# Mutations at a nanobody interface with dephospho-CoA kinase

The target was dephospho-CoA kinase from *Methylophaga*.

Target sequence: MLRVGLTGGAASGKSTVCKLLAEGGAKIIDADRLAKELSAPDQPAWRSILQTFGNQYALDDGQLDRKALRELIFTDEAARSKLEQILHPPIRKAIIAQMHNATADLVVIAVPLLIEAQMQDLFDRILVITADDKVKQQRLQQRDAISPQLARQILNAQIDEQRRLHYADDIIDNNHSQHALASQVEMLLKVYRQHCHFNKPAQ

Starting nanobody, numbered sequentially along the chain: QVQLQESGGGLVQPGGSLRLSCAASGDISGLFNTGWYRQSPGKQRELVATINSYGITYHVYSVKGRFTISRENAKNAWYLQMNSLKPEDTGVYYCHAKDEDKRNSWGQGTQVTVSS

Predicted complex (target, then binder):
Amino acid sequence: MLRVGLTGGAASGKSTVCKLLAEGGAKIIDADRLAKELSAPDQPAWRSILQTFGNQYALDDGQLDRKALRELIFTDEAARSKLEQILHPPIRKAIIAQMHNATADLVVIAVPLLIEAQMQDLFDRILVITADDKVKQQRLQQRDAISPQLARQILNAQIDEQRRLHYADDIIDNNHSQHALASQVEMLLKVYRQHCHFNKPAQ
Amino acid sequence: QVQLQESGGGLVQPGGSLRLSCAASGDISGLFNTGWYRQSPGKQRELVATINSYGITYHVYSVKGRFTISRENAKNAWYLQMNSLKPEDTGVYYCHAKDEDKRNSWGQGTQVTVSS
Repeated sequence: MLRVGLTGGAASGKSTVCKLLAEGGAKIIDADRLAKELSAPDQPAWRSILQTFGNQYALDDGQLDRKALRELIFTDEAARSKLEQILHPPIRKAIIAQMHNATADLVVIAVPLLIEAQMQDLFDRILVITADDKVKQQRLQQRDAISPQLARQILNAQIDEQRRLHYADDIIDNNHSQHALASQVEMLLKVYRQHCHFNKPAQ
Repeated sequence: QVQLQESGGGLVQPGGSLRLSCAASGDISGLFNTGWYRQSPGKQRELVATINSYGITYHVYSVKGRFTISRENAKNAWYLQMNSLKPEDTGVYYCHAKDEDKRNSWGQGTQVTVSS
């Protein structure tokens, strides 16, 4: 089993690459989905979040007001740190369990804040999806229908691209056409599959 | 632990070419990622190019089409061919390697100066 941690800045194209990898037979694990499950009503993280930030972040049905929390953490660095401290330990544990239970030869775990959360040690390889800051900003504004100012704040809350690329074992460049992106993913799938067939992981 | 040594730096005119070499003290076939960084005067160190253990390359936009990274496992070395050099390419160039345990190795740096 090859365990790949996939990351990249906001609007770098992580979901598109995940779809292409899945079409090529990779098992995809989405850490954002895990985070939602782990912070569902009455979960330990749900209780800790409300104890830390206040019950105003609970909606009438008991769900967290995730939009309000996301806005808080992009504008308040101390709040972001507190929320991350609550969520990262159970997310890390859930990723380990999902990888242990996976039956696929290639598992790709999408973790948007992989390096910020210091989760690199969970994976055999780190795959970074990269794009220019201007490209990411424009895509983020269009995708999320947000102001240029909020888009810049979201990107600035993440580590810079040079630091992200430093941790990469593999890089996919999403500054060009969809065809160019698909070609890079196809090449990477071929070599990842060769690794899975001929190599045993170091114990 | 792998020790790295750069060579091939120097003074060159704009439009000229240089080839940087990184020699490793041991077998590089197990290195997951190998590459080149540079530090220009007054700027932070930045990635220039990488070549992973599968031979897949990445070049930053500012050097794309002008610089080419390559790797020779049999010679325990990797290279940066730098063509169409510009004054903004001036800086100290460092080779870098990352092994399967995520440990980083750095060279001492070699000066590249592009001026008329």

All structures and effects on binding came from evaluating computer models of the interface, and none was measured.

## CDR2 positions 58 and 56

The first mutant changed Y to H at position 58, where the binder's tyrosine lay against target T130, L165, I171 and D173. It was predicted to bind far worse than the starting design. Histidine kept all but the D173 contact, yet binder N33, Y37 and N52 each lost a hydrogen bond. The smaller ring probably supported the surrounding interface less well.

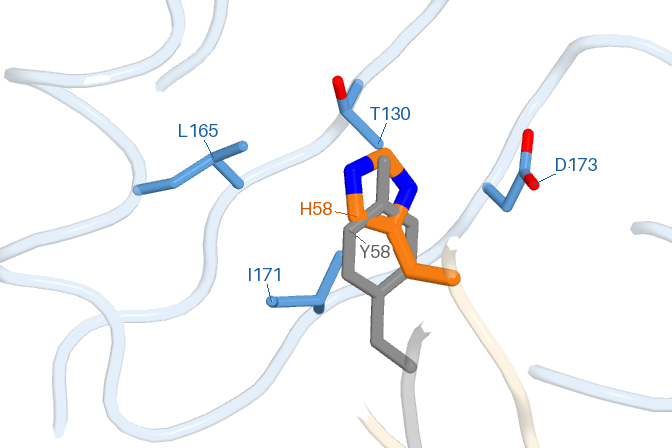
Y to H at position 58 near target T130, L165, I171 and D173, with the old side chain gray, the new one orange and target residues blue. Throughout, dashed lines are the polar contacts of just the one model drawn; a bond that most other predictions lack is treated as absent in the text.

Binder I56, which rested on target M187, was examined with a mutation of I to R at position 56. Predicted binding was reduced. Arginine formed a hydrogen bond with target Q184 instead, while binder N52, S53 and Y54 lost contacts with target D170 and R125. A long, charged side chain seemed poorly suited to this nonpolar site.

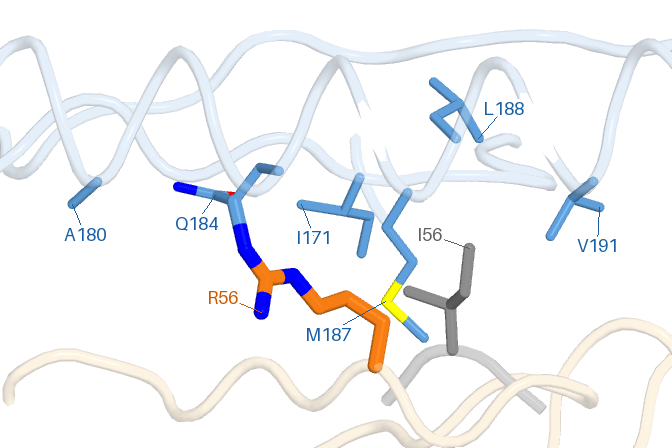
I to R at position 56, with target I171, A180, Q184, M187, L188 and V191.

The same contact with target M187 was involved in the mutation of I to V at position 56. Predicted binding was essentially unchanged, and the starting sequence remained the working design. Valine only grazed M187, and binder S53 lost its hydrogen bond to target R125. Nonpolar character may have mattered more here than close packing.

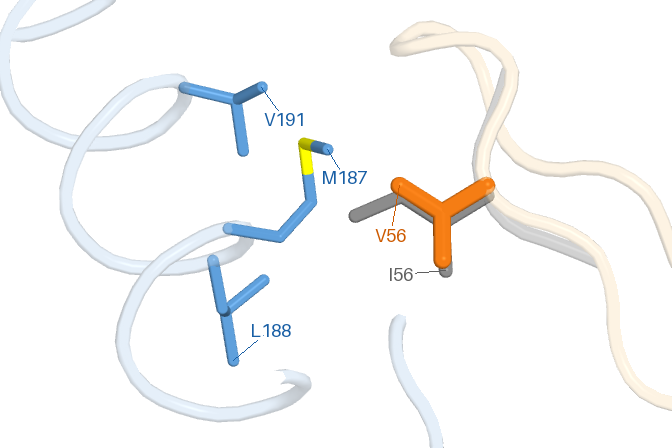
I to V at position 56, beside target M187, L188 and V191.

## CDR1 and CDR3 beside target D169

In CDR1, binder N33 made a hydrogen bond to the backbone of target A168 and touched D169. Changing N to Y at position 33 was computed to be highly unfavorable. Tyrosine still touched D169 but lost the backbone bond, and binder N52, S53 and Y54 also lost contacts. The rigid ring probably could not present a hydrogen bond donor where the backbone needed one.

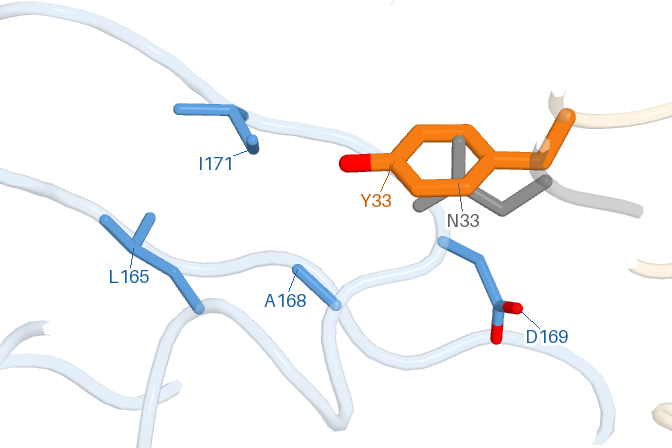
N to Y at position 33, with target L165, A168, D169 and I171.

Another mutant replaced that asparagine, and its bond to target A168, by changing N to D at position 33. This was predicted to diminish binding sharply, and no reliable binding orientation emerged. Aspartate resembles asparagine in shape, but it cannot donate to a backbone carbonyl and would probably be repelled by target D169.

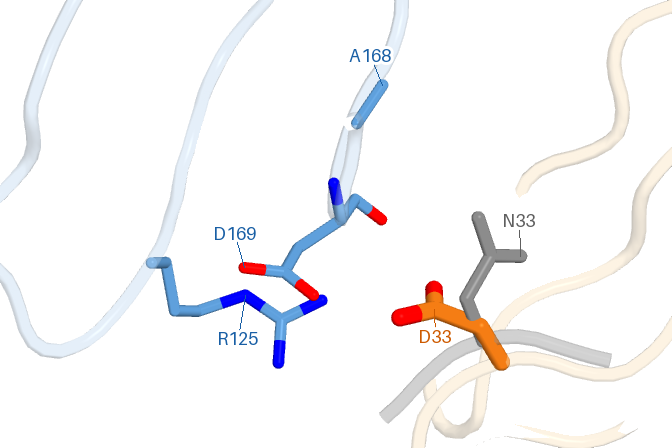
N to D at position 33, with target R125, A168 and D169.

Binder K102 in CDR3 formed a salt bridge with target D169 and a hydrogen bond to the backbone of D124. The mutant with K to L at position 102 was far inferior by the score. Its placement on the target was uncertain, but leucine can make neither interaction, suggesting that this acidic loop needed a polar, preferably positive, partner.

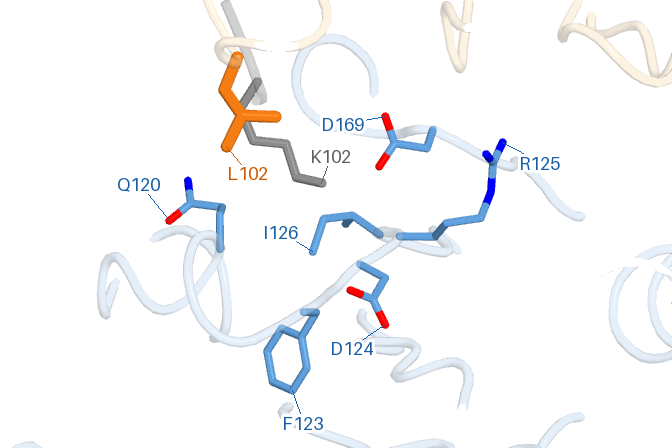
K to L at position 102, overlaid on the earlier design's pose, with target Q120, F123, D124, R125, I126 and D169.

## Polar and aromatic side chains of CDR2

The mutation of N to S at position 52 altered a binder residue that was hydrogen-bonded to target D170. The mutant was predicted to bind worse. Serine held no stable contact, probably because it was too short. Binder Y54 and I56 gained contacts with target I171, but the hydrogen bonds from binder L47 to target Q162 and from S53 to R125 disappeared.

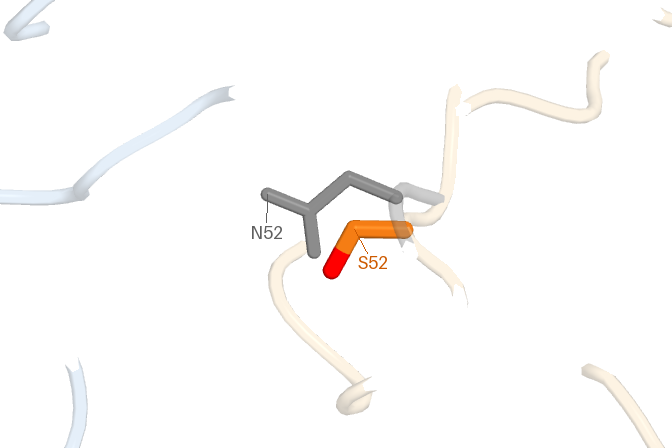
N to S at position 52, with the old binder overlaid on the new pose and no target residue near enough to draw.

Binder Y54 lay across target R125, V191 and Y192. Exchanging Y for L at position 54 reduced predicted binding. Leucine touched M187 and V191 but neither R125 nor Y192, and binder N52 and S53 lost their hydrogen bonds. A broad aromatic ring apparently spanned this mixed surface better than a branched aliphatic chain.

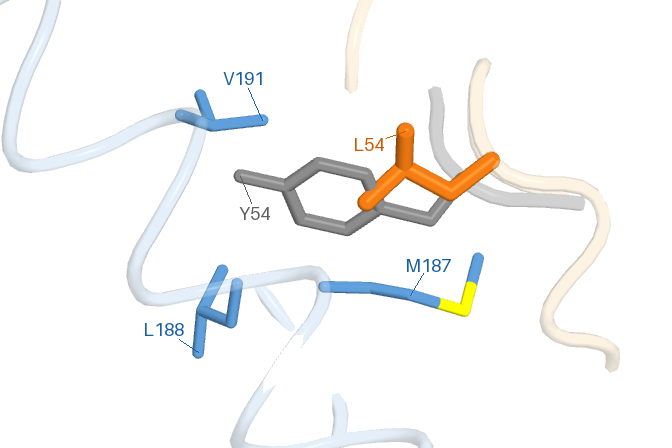
Y to L at position 54, with the old binder overlaid on the new pose, near target M187, L188 and V191.

A change of Y to M at position 58 replaced the ring that covered target T130, L165, I171 and D173. It was computed to be strongly unfavorable, and the complex could not be modelled with confidence. Together with the histidine mutant, this suggested that the site depended on tyrosine's size and shape as well as its hydrophobicity.

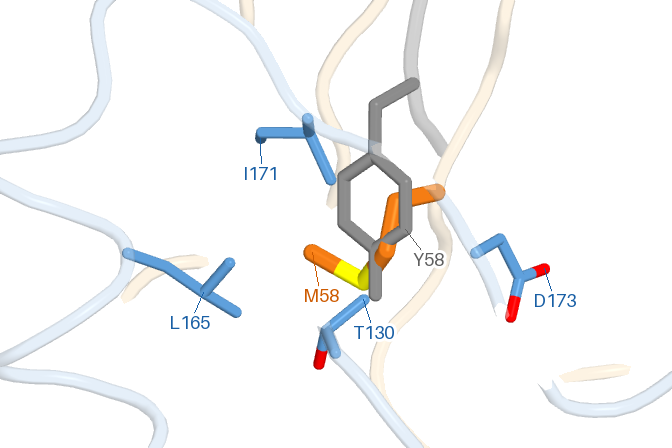
Y to M at position 58, with target T130, L165, I171 and D173.

## Around target H166 and R125

The working design still carried binder N33, bonded to the backbone of target A168 and touching D169. A mutation of N to R at position 33 was predicted to boost binding, and this mutant became the working design. Arginine made hydrogen bonds to the backbones of target L165, H166 and A168 and leaned on H166. Its flexible reach and multiple donors probably suited the carbonyls where this helix ended, offering what tyrosine and aspartate could not.

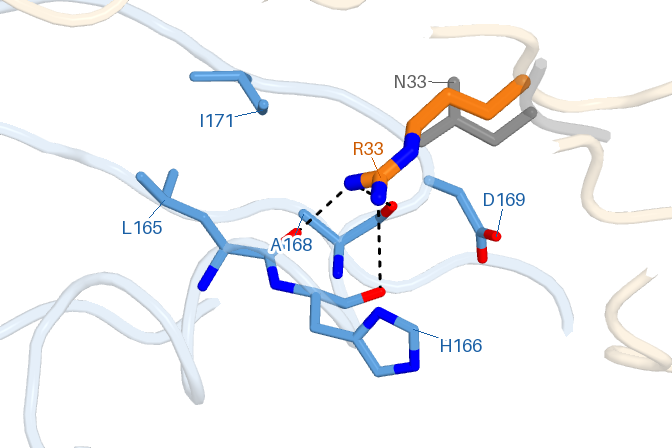
N to R at position 33, with target L165, H166, A168, D169 and I171.

In CDR3, binder N104 made only glancing contact with target H166. With N changed to H at position 104, predicted binding improved, and the mutation was carried forward alongside R33. The new ring packed against H166, plausibly filling space that asparagine had left open. Binder Y54 also gained a hydrogen bond to target H195, while K98 lost backbone bonds and K102 switched its bond from target D124 to F123, so the benefit may not have been purely local.

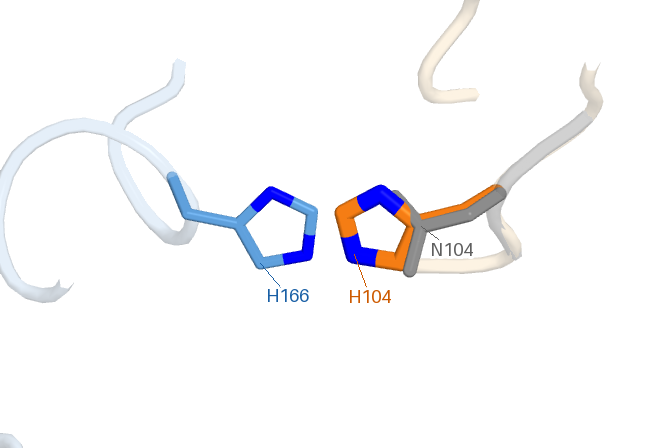
N to H at position 104, beside target H166.

By this stage, binder S53 scarcely reached target R125. The mutant with S to D at position 53 was superior by the score and became the working design. Aspartate formed a salt bridge with R125, which apparently outweighed the cost of lying near the negative charge of target D170.

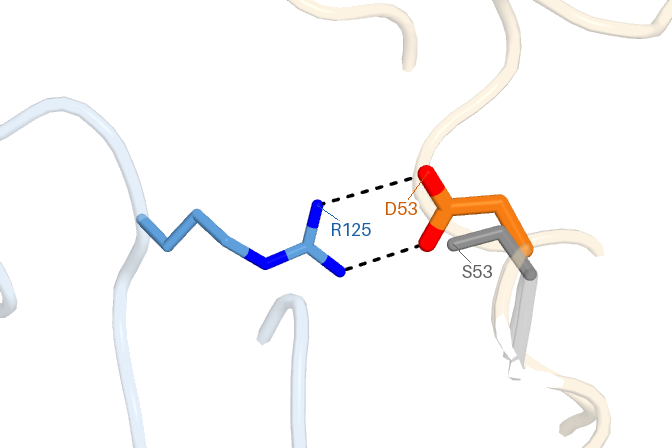
S to D at position 53, beside target R125.

## The surface around target L165 and I171

Binder Y58 still covered target T130, L165, I171 and D173 when Y was changed to P at position 58. The mutant was predicted to bind worse than the working design. Proline touched only I171. Binder Y61 gained contacts with target D132 and N175, but K64 lost its links to D173 and H176, and Y37 lost its bond to H166. Removing the large ring probably let the framework shift.

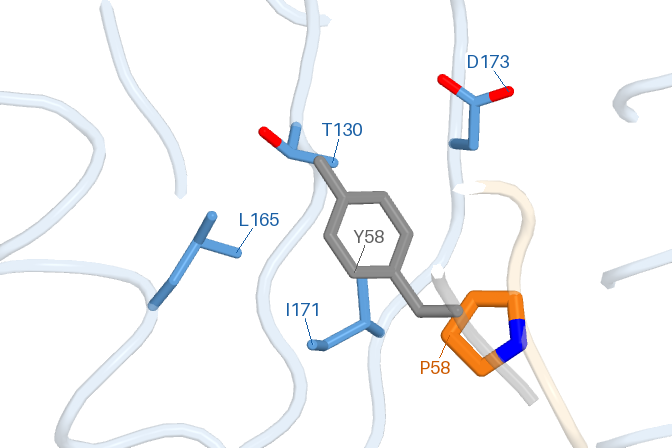
Y to P at position 58, with target T130, L165, I171 and D173.

Binder R33 was bonded to the backbones of target L165, H166 and A168 and packed against A168 and D169. Changing R to Y at position 33 greatly reduced predicted binding and left no dependable model of the complex. As with the earlier tyrosine here, bulk seemed no substitute for well-placed donors.

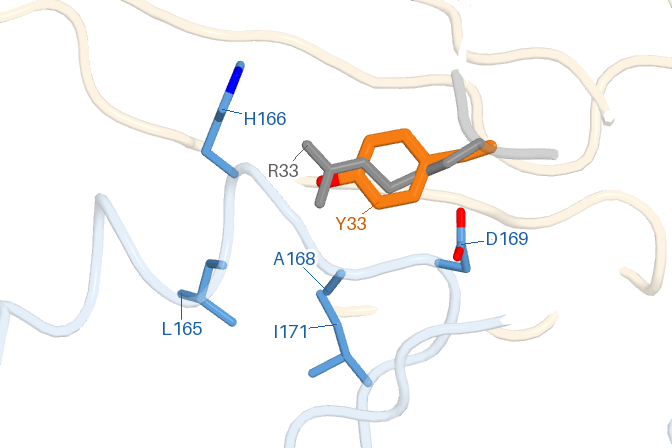
R to Y at position 33, with target L165, H166, A168, D169 and I171.

The tyrosine spanning target T130, L165, I171 and D173 was also mutated from Y to N at position 58. This was computed to be unfavorable. Asparagine retained only I171, and binder K98 lost a hydrogen bond to the backbone of target Y167. The small polar group was probably unable to cover the patch.

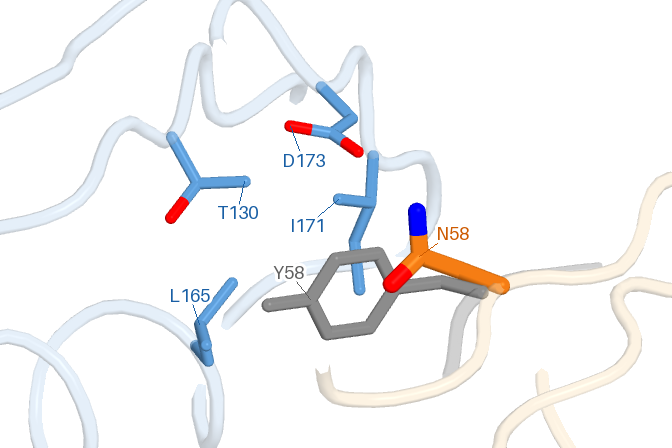
Y to N at position 58, with target T130, L165, I171 and D173.

Binder T50 in CDR2 only brushed target I171. The mutation of T to L at position 50 was predicted to diminish binding. Leucine did pack against I171, but binder R33, I56 and Y58 lost packing with target A168, L188 and D173, respectively. The added bulk may have pushed these neighbors out of place.

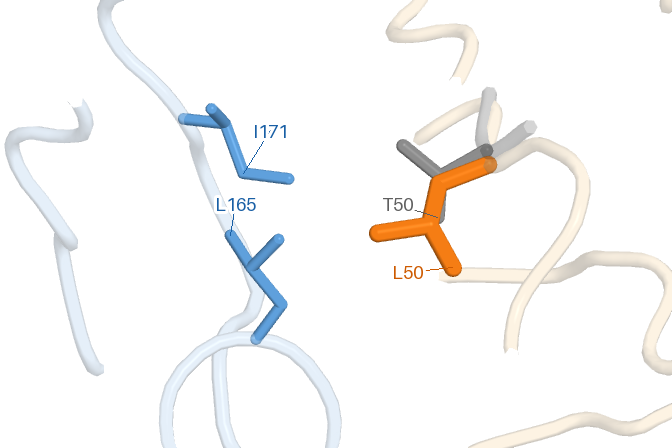
T to L at position 50, with target L165 and I171.

## The interface as a whole

The best design combined N to R at position 33, S to D at position 53 and N to H at position 104. It was predicted to bind far better than the starting nanobody, and its interface was modelled with confidence.

Final sequence: QVQLQESGGGLVQPGGSLRLSCAASGDISGLFRTGWYRQSPGKQRELVATINDYGITYHVYSVKGRFTISRENAKNAWYLQMNSLKPEDTGVYYCHAKDEDKRHSWGQGTQVTVSS

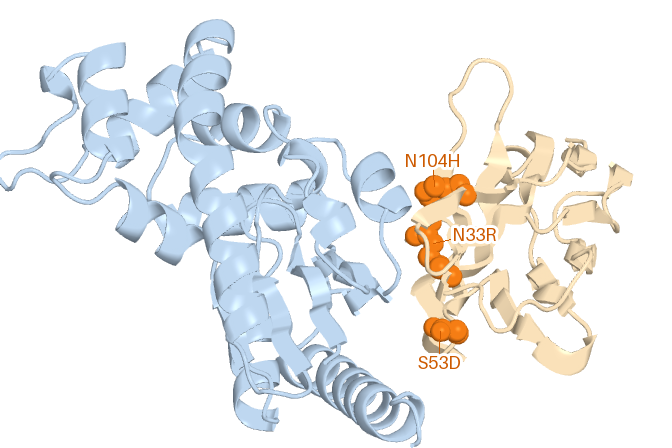
The final complex, with the target pale blue, the binder pale orange and side chains differing from the start as orange spheres.

The predictions favored hydrogen bond donors and positive charge along target residues 165 to 169, particularly arginine at binder position 33. They also favored keeping K102, which in the final model met target Q120 and the backbone of F123, while binder K98 paired with D169. Target H166 was best served by histidine at binder position 104, alongside Y37, H96 and W106, although those three were never varied.

In CDR2, the predictions favored aspartate at position 53 opposite target R125, and asparagine at 52 to reach D170. Tyrosine was preferred at 54, against target R125, V191 and Y192, and at 58, where every replacement tried lowered predicted binding. Position 56 accepted either isoleucine or valine near target M187.

The substitutions to avoid, by these predictions, were aspartate or tyrosine at binder position 33, leucine at 102, arginine at 56, a shorter side chain at 52, added bulk at 50, and loss of either tyrosine at 54 or 58. New contacts tended to be favorable only when the surrounding interface remained largely intact.